Client: Which surface of the target does this nanobody cover? The target is a WbqC-like protein from unclassified Bacteroidota.

Target sequence: MIILSSHYLPCIEWFRALLSEQDVIIDIHEHFLKQTYRNRANILSSNGKLALSIPVKKFANHTPIVDIKIENGFPWQHQHWQAIVSAYNSAPYFLYYQDYFKPLFEKEFTSLVEWNTELLKVCLKLMKLDLSIQYSDNYYKCMSDDVDYRMLISPKNKEEVITPTYHQVFSEKLLFEPNLSIVDVLFNHGPRWKEFL

Starting binder: EVQLVESGGGLVQPGGSLRLSCAASGSSFEILLMAWYRQAPGKGRELVAGINGKGRTRYADSVKGRFTISRDNAKNTLYLQMNSLRPEDTAVYYCAFLVLDLVTDEIYEYWGQGTLVTVSS

Predicted starting complex, target first:
Amino acid sequence: MIILSSHYLPCIEWFRALLSEQDVIIDIHEHFLKQTYRNRANILSSNGKLALSIPVKKFANHTPIVDIKIENGFPWQHQHWQAIVSAYNSAPYFLYYQDYFKPLFEKEFTSLVEWNTELLKVCLKLMKLDLSIQYSDNYYKCMSDDVDYRMLISPKNKEEVITPTYHQVFSEKLLFEPNLSIVDVLFNHGPRWKEFL
Amino acid sequence: EVQLVESGGGLVQPGGSLRLSCAASGSSFEILLMAWYRQAPGKGRELVAGINGKGRTRYADSVKGRFTISRDNAKNTLYLQMNSLRPEDTAVYYCAFLVLDLVTDEIYEYWGQGTLVTVSS
């Protein structure tokens, strides 16, 4: 069993694990961790790597991620969407893909997991992946033959992710940025996304 | 399978105009996105303009206000009206269609062979 966390616009590494041909469970009853991909997505702007962080309401220690609420007192959906448009307006496939993402950024969500899940469904649809995603009913206890990514796929992980290089919007100005949100691959390469995982 | 044929390229003086056409032939497909790209000698291919299935358009900054992308859905034909042409617009222009194949339910991209536009006095 591959064990994943619920992530915001998941990175390439997360998708490589999802597509590993092993059974996958997303643990929505794990405890939420700040400063992780659970509420943060990295994109490439004209000024370099940019973290999009979803504000969350105050929560107690050991709160399951399924219980984490979004702080909608800040205009984060508008700000994130404007950042995505600014970063990817000149990407070859953004003109097509934007119409699938934009409606979600115009609809209010209160649950972080619900938001992450609806965005994942859009990504899977655009990637033409017909996957049955298993979600935990309780905290998933790791078994001896499981592969647990809940702590390994993290912005704090110092190990370099080895993935194919590919053209990014600002490649004439900026060095290649690995392991960004999957949308970086989708917006730049469209139906050829498999080549870059 | 979809075939794309560009036409309308040629030699024009600075300040002149050209209209490019790209005709798609084939069956059992839905057009998701249509775009014009160009490649100048010694340069990479760059996006010039795009139009999606809903008619939303986009232009590279270098061509905004001078170029107009349009389509004729009945003929599956893409157009690029190029006005106020400059020497830096000299390139091979390619059309590309992103299509949904209605038989396989897969998304494919098709490219034309290109049409040369030369802007010089």

Consultant: It covers a hydrophobic patch of target Tyr93, Leu95, Tyr96 and Pro191, bordered by charged Asp99, Lys128 and Arg192. Numbering is sequential along each chain, without an antibody scheme. Every structure and binding outcome here is computed rather than measured.

Client: Would changing binder Arg58 to Tyr and Ile107 to Tyr make it better?

Consultant: Probably, yes, so both carry forward. Arg58 hydrogen-bonds to the target backbone at Asn89 and Ala91. Tyr58 gives up those bonds, keeps touching Asn89 and Leu95, and adds Ser90. In CDR3, Tyr107 inherits contacts with target Lys128 and Pro191. Broad rings may cover these surfaces better, though neither change can take sole credit.

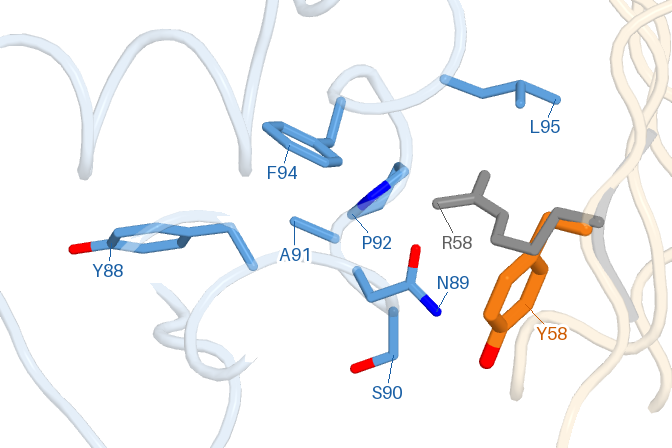
Arg58 to Tyr near target Asn89, Ser90 and Leu95, with old side chains gray, new ones orange and target residues blue. Only one of the repeated predictions is pictured each time, with dashes for its possible hydrogen bonds; only those that persist from model to model count as bonds in the text.

Client: Following Leu32 to Val, how does the binder compare with the running best?

Consultant: It is predicted to bind better, and the change stays. Either CDR1 side chain rests against target Tyr96, but with valine, binder Tyr107 gains a hydrogen bond to that tyrosine. The shorter branch may let the rings settle together.

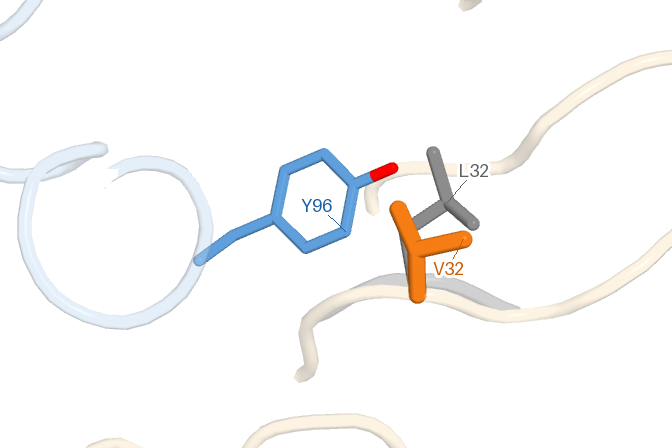
Leu32 to Val beside target Tyr96.

Client: Stronger, weaker or no change: Asn52 to Ser, Gly53 to Ser, Thr57 to Tyr and Glu109 to Asp?

Consultant: Stronger, by prediction, and all four join the running best. Asp109 keeps the hydrogen bond to target Tyr93, adds contact with Pro191 and forms a salt bridge with Arg192. Ser52 still touches target Leu95 but loses asparagine's hydrogen bonds, while Ser53 and Tyr57 only graze the target. Binder Tyr37 now meets target Pro92, and binder Lys54 and Arg56 press against Asp99. The new charge pair is a plausible, unproven contributor.

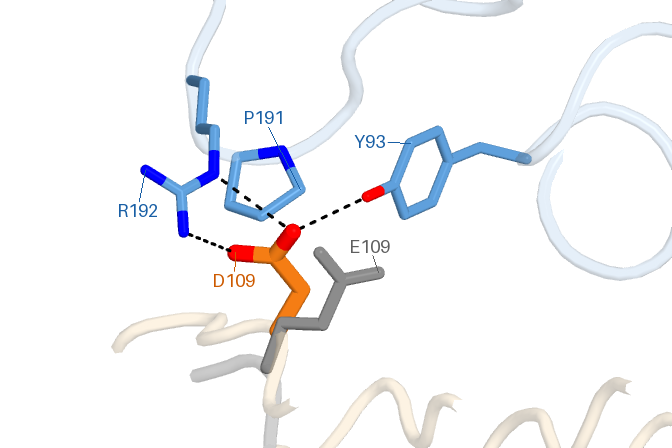
Glu109 to Asp with target Tyr93, Pro191 and Arg192.

Client: How would Leu33 to Ser, Ser52 to Arg, Leu98 to Met and Tyr107 to Phe affect complex formation?

Consultant: It is predicted to be strongly disfavoured, with no reliable pose. In the running best, both leucines lie against target Tyr93 and Tyr96. Serine would shrink that hydrophobic cover, and phenylalanine lacks the hydroxyl for bonding to Tyr96, but the cause is unresolved.

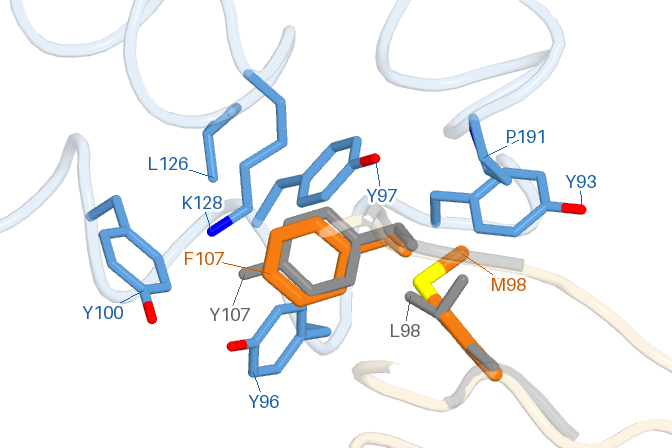
Tyr107 to Phe and Leu98 to Met, overlaid on the earlier pose near target Tyr93, Tyr96 and Pro191.

Client: Can I order Arg56 to Lys with Tyr107 to Asp without losing binding?

Consultant: No, predicted binding drops sharply. Lys56 keeps the salt bridge to target Asp99 but loses Gln98. Asp107 pairs with target Lys128 but abandons Tyr96 and Pro191, and binder Glu106 loses Lys128. The added charge pair apparently cannot offset these losses.

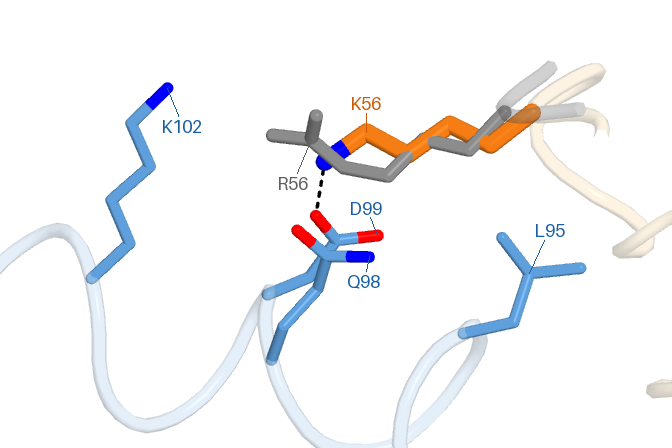
Arg56 to Lys near target Leu95, Gln98 and Asp99.

Client: Would Leu33 to Ile, Arg56 to Asp, Tyr57 to Thr and Asp109 to Glu improve it?

Consultant: Probably not; it looks far worse, and its placement is uncertain. Asp56 would face target Asp99 with a like charge, so repulsion could replace the salt bridge, though the other changes may contribute.

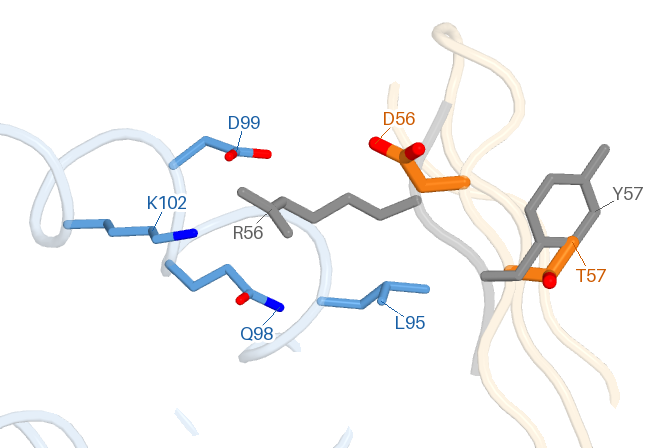
Arg56 to Asp and Tyr57 to Thr, overlaid on the earlier pose near target Leu95 and Asp99.

Client: After Val32 to Leu, Tyr57 to Thr, Tyr58 to Gln and Asp109 to Glu, how does it compare?

Consultant: It is expected to bind far worse than the running best. Gln58 keeps target Leu95 but loses Asn89 and Ser90. Glu109 still bonds to target Tyr93 but loses Pro191 and Arg192, suggesting the shorter acid fits better. Binder Leu33 and Leu98 also leave target Tyr96.

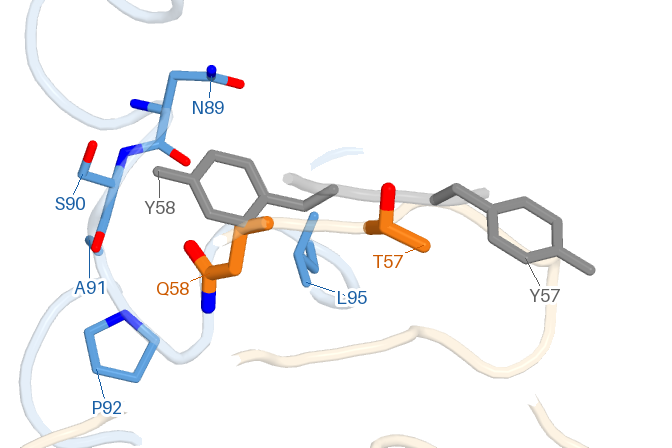
Tyr58 to Gln and Tyr57 to Thr near target Asn89, Ser90 and Leu95.

Client: Which bin takes Arg56 to Glu, Tyr57 to Val, Tyr58 to Val and Leu98 to Lys: stronger, weaker or unchanged?

Consultant: Much weaker in the model, with no dependable pose. An acid would again face target Asp99, valine would offer less surface to Asn89 and Ser90, and lysine would bring charge among Tyr93, Tyr96 and Pro191. Any could hurt.

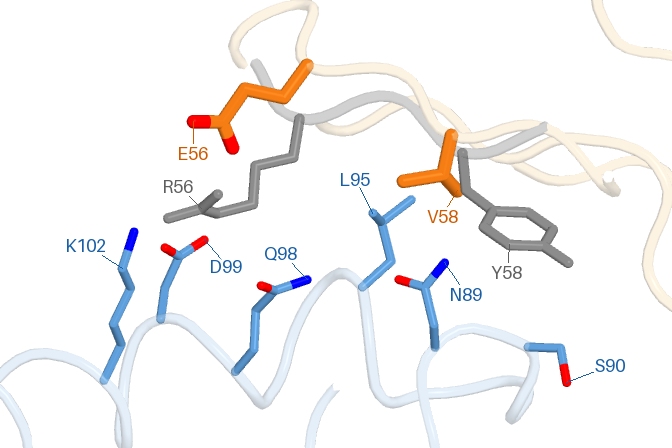
Arg56 to Glu and Tyr58 to Val, overlaid on the earlier pose near target Asn89, Leu95 and Asp99.

Client: What is the forecast for complex formation with Ser53 to Leu?

Consultant: It is predicted to be about unaffected, so Ser53 stays. This CDR2 serine only brushes target Tyr96, and leucine finds no lasting contact, so its extra hydrophobic surface seems to go unused.

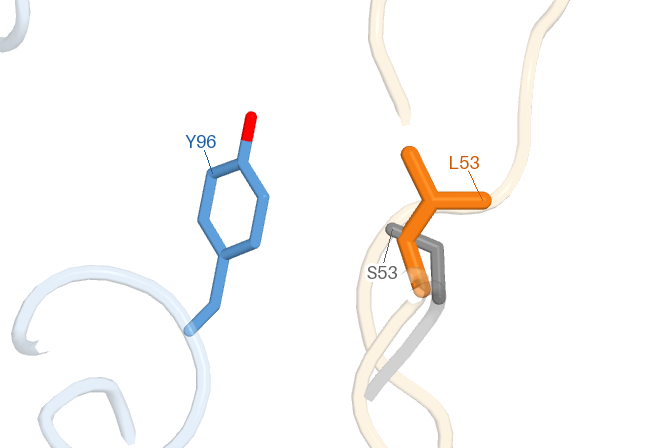
Ser53 to Leu near target Tyr96.

Client: Can I order Tyr108 to Lys without worrying about binding?

Consultant: Yes, predicted binding holds steady, though Tyr108 stays in the running best. Both side chains merely skim target Pro191, which may explain the tolerance. Binder Glu106 loses target Lys128 and binder Tyr107 loses Pro191, at no evident cost.

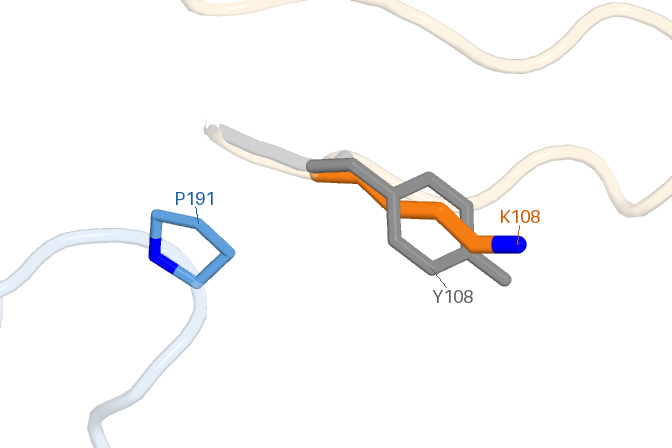
Tyr108 to Lys near target Pro191.

Client: Would Tyr108 to Met with Asp109 to Trp make it better?

Consultant: Probably not; it looks far worse, and no convincing pose emerges. Since position 108 tolerates lysine, suspicion falls on Trp109, which cannot form a salt bridge with target Arg192 and may crowd Tyr93 and Pro191.

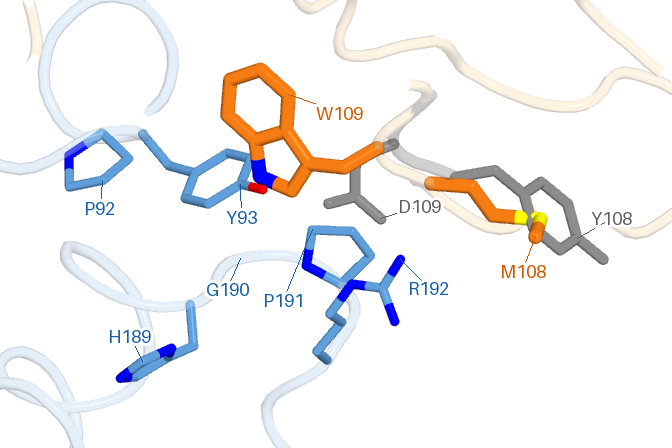
Asp109 to Trp and Tyr108 to Met, overlaid on the earlier pose near target Tyr93, Pro191 and Arg192.

Client: Following Ser52 to Lys, Tyr57 to Gly, Leu98 to Val and Leu100 to Val, where does it stand?

Consultant: It is predicted to bind far worse, without a trustworthy pose. Lysine may be too long for serine's spot against target Leu95, and Val98 may not span target Tyr93, Tyr96 and Pro191. Binder positions 57 and 100 have little target contact to lose.

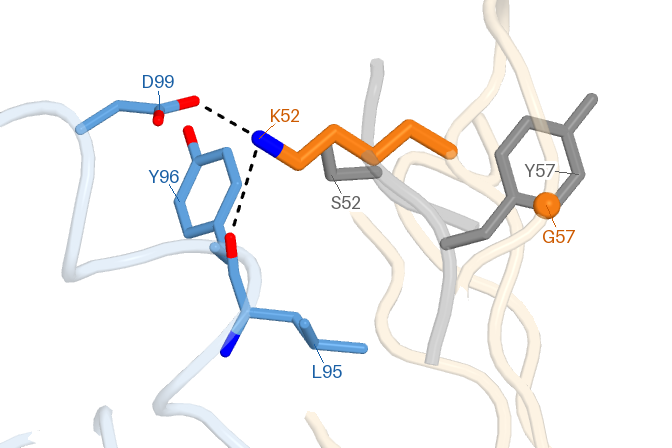
Ser52 to Lys and Tyr57 to Gly near target Leu95, Tyr96 and Asp99.

Client: Sort Gly50 to Lys, Arg56 to Ser, Leu100 to Ile and Tyr108 to Lys: stronger, weaker or unchanged?

Consultant: Far weaker, as computed. Lys50 gains a backbone hydrogen bond to target Ala91 and leans on Leu95, but Ser56 loses Gln98 and the Asp99 salt bridge. Binder Tyr37, Lys54 and Tyr58 also lose contacts, perhaps displaced by the bulk at 50. Ile100 and Lys108 remain peripheral.

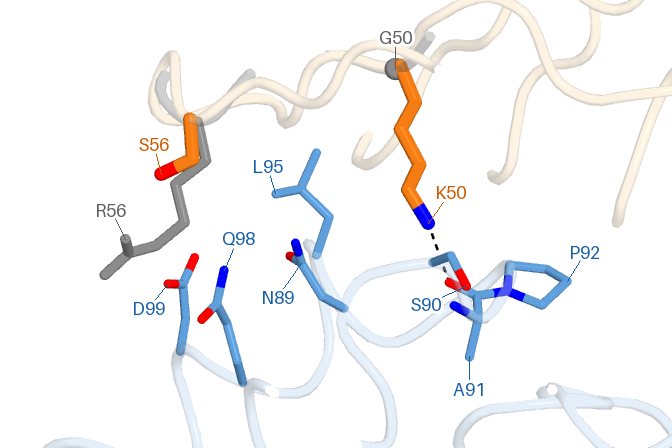
Arg56 to Ser and Gly50 to Lys near target Ala91, Leu95 and Asp99.

Client: What does Ser52 to Arg alone do to complex formation?

Consultant: It is predicted to be strongly disfavoured, and the model cannot place the binder with confidence. Serine sits against target Leu95, where arginine probably lacks room despite the nearby acid Asp99. This change could by itself explain the earlier loss in the round containing Arg52.

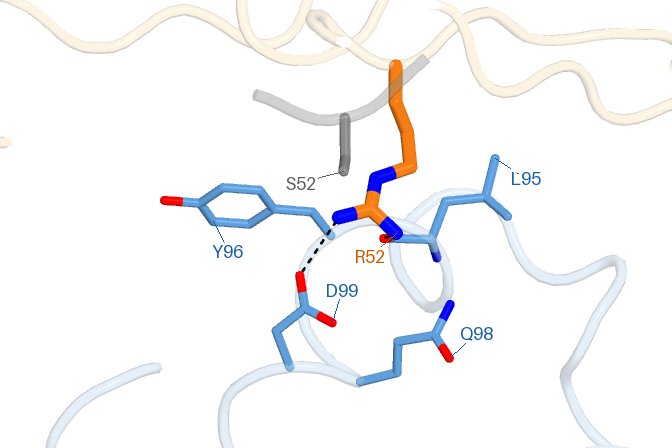
Ser52 to Arg near target Leu95 and Asp99.

Client: Can I order Val32 to Leu with Tyr58 to Asn and keep binding?

Consultant: No, binding likely drops in the model. Asn58 bonds to the backbone of target Asn89 and keeps Leu95, but loses the ring's packing against Asn89 and Ser90. Leu32 still touches target Tyr96, while binder Tyr107 loses its hold there, mirroring the gain with valine.

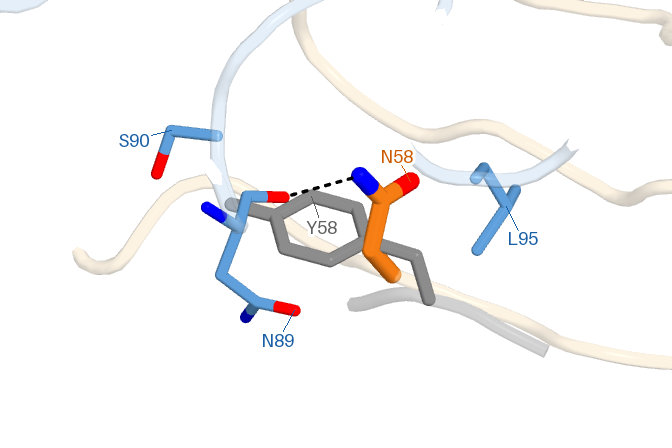
Tyr58 to Asn near target Asn89, Ser90 and Leu95.

Client: Would Leu33 to Ile, Ile51 to Leu, Ser52 to Lys and Tyr107 to Met help?

Consultant: Probably not; it looks far worse. Lys52 gains a salt bridge to target Asp99 and a backbone bond to Leu95, but the pose shifts, bringing some new contacts and breaking others. Ile33 loses target Tyr93, Met107 loses Lys128 and the Tyr96 hydrogen bond, and Leu51 makes no stable contact. The shift again suggests crowding at 52.

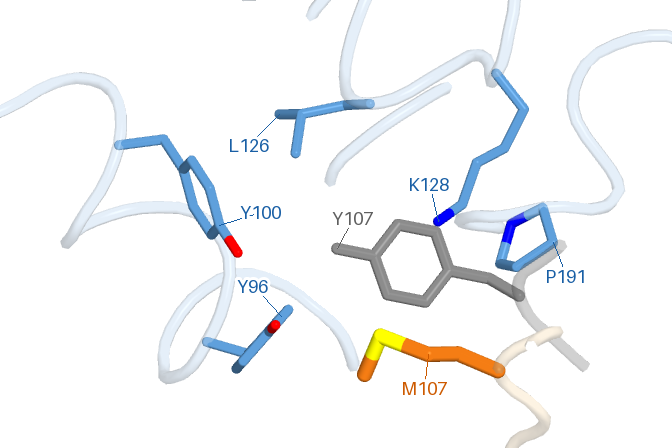
Tyr107 to Met near target Tyr96, Lys128 and Pro191.

Client: Which design comes out best overall?

Consultant: The one from round three, carrying Val32, Ser52, Ser53, Tyr57, Tyr58, Tyr107 and Asp109. It is predicted to bind far better than the start, with a confidently modelled interface.

Final binder: EVQLVESGGGLVQPGGSLRLSCAASGSSFEIVLMAWYRQAPGKGRELVAGISSKGRYYYADSVKGRFTISRDNAKNTLYLQMNSLRPEDTAVYYCAFLVLDLVTDEYYDYWGQGTLVTVSS

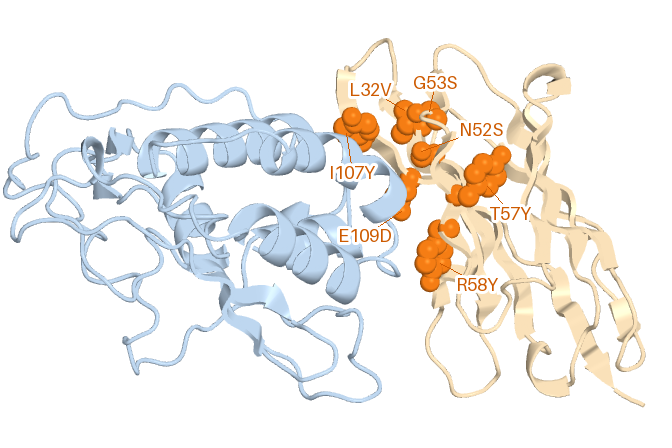
The final complex, target pale blue and binder pale orange, with side chains differing from the start as orange spheres.

Client: So what does this target want?

Consultant: The predictions favor hydrophobic cover over target Tyr93, Leu95, Tyr96 and Pro191, supplied by binder Val32, Leu33, Leu98 and Tyr107, whose hydroxyl bonds to Tyr96. They favor a small residue at binder 52 and a ring at 58, against target Asn89 and Ser90. Around the rim they favor complementary charges: binder Arg56 to target Asp99, Asp109 to Arg192, and the never-varied Asp105 to Lys128. Binder positions 53 and 108 each tolerate the substitution tried alone.

They argue against long side chains at 52, acids at 56, bulk at 109, and trading packing for an isolated polar contact. The evidence is clearest for Val32 and against Arg52; the other preferences are inferred from grouped changes.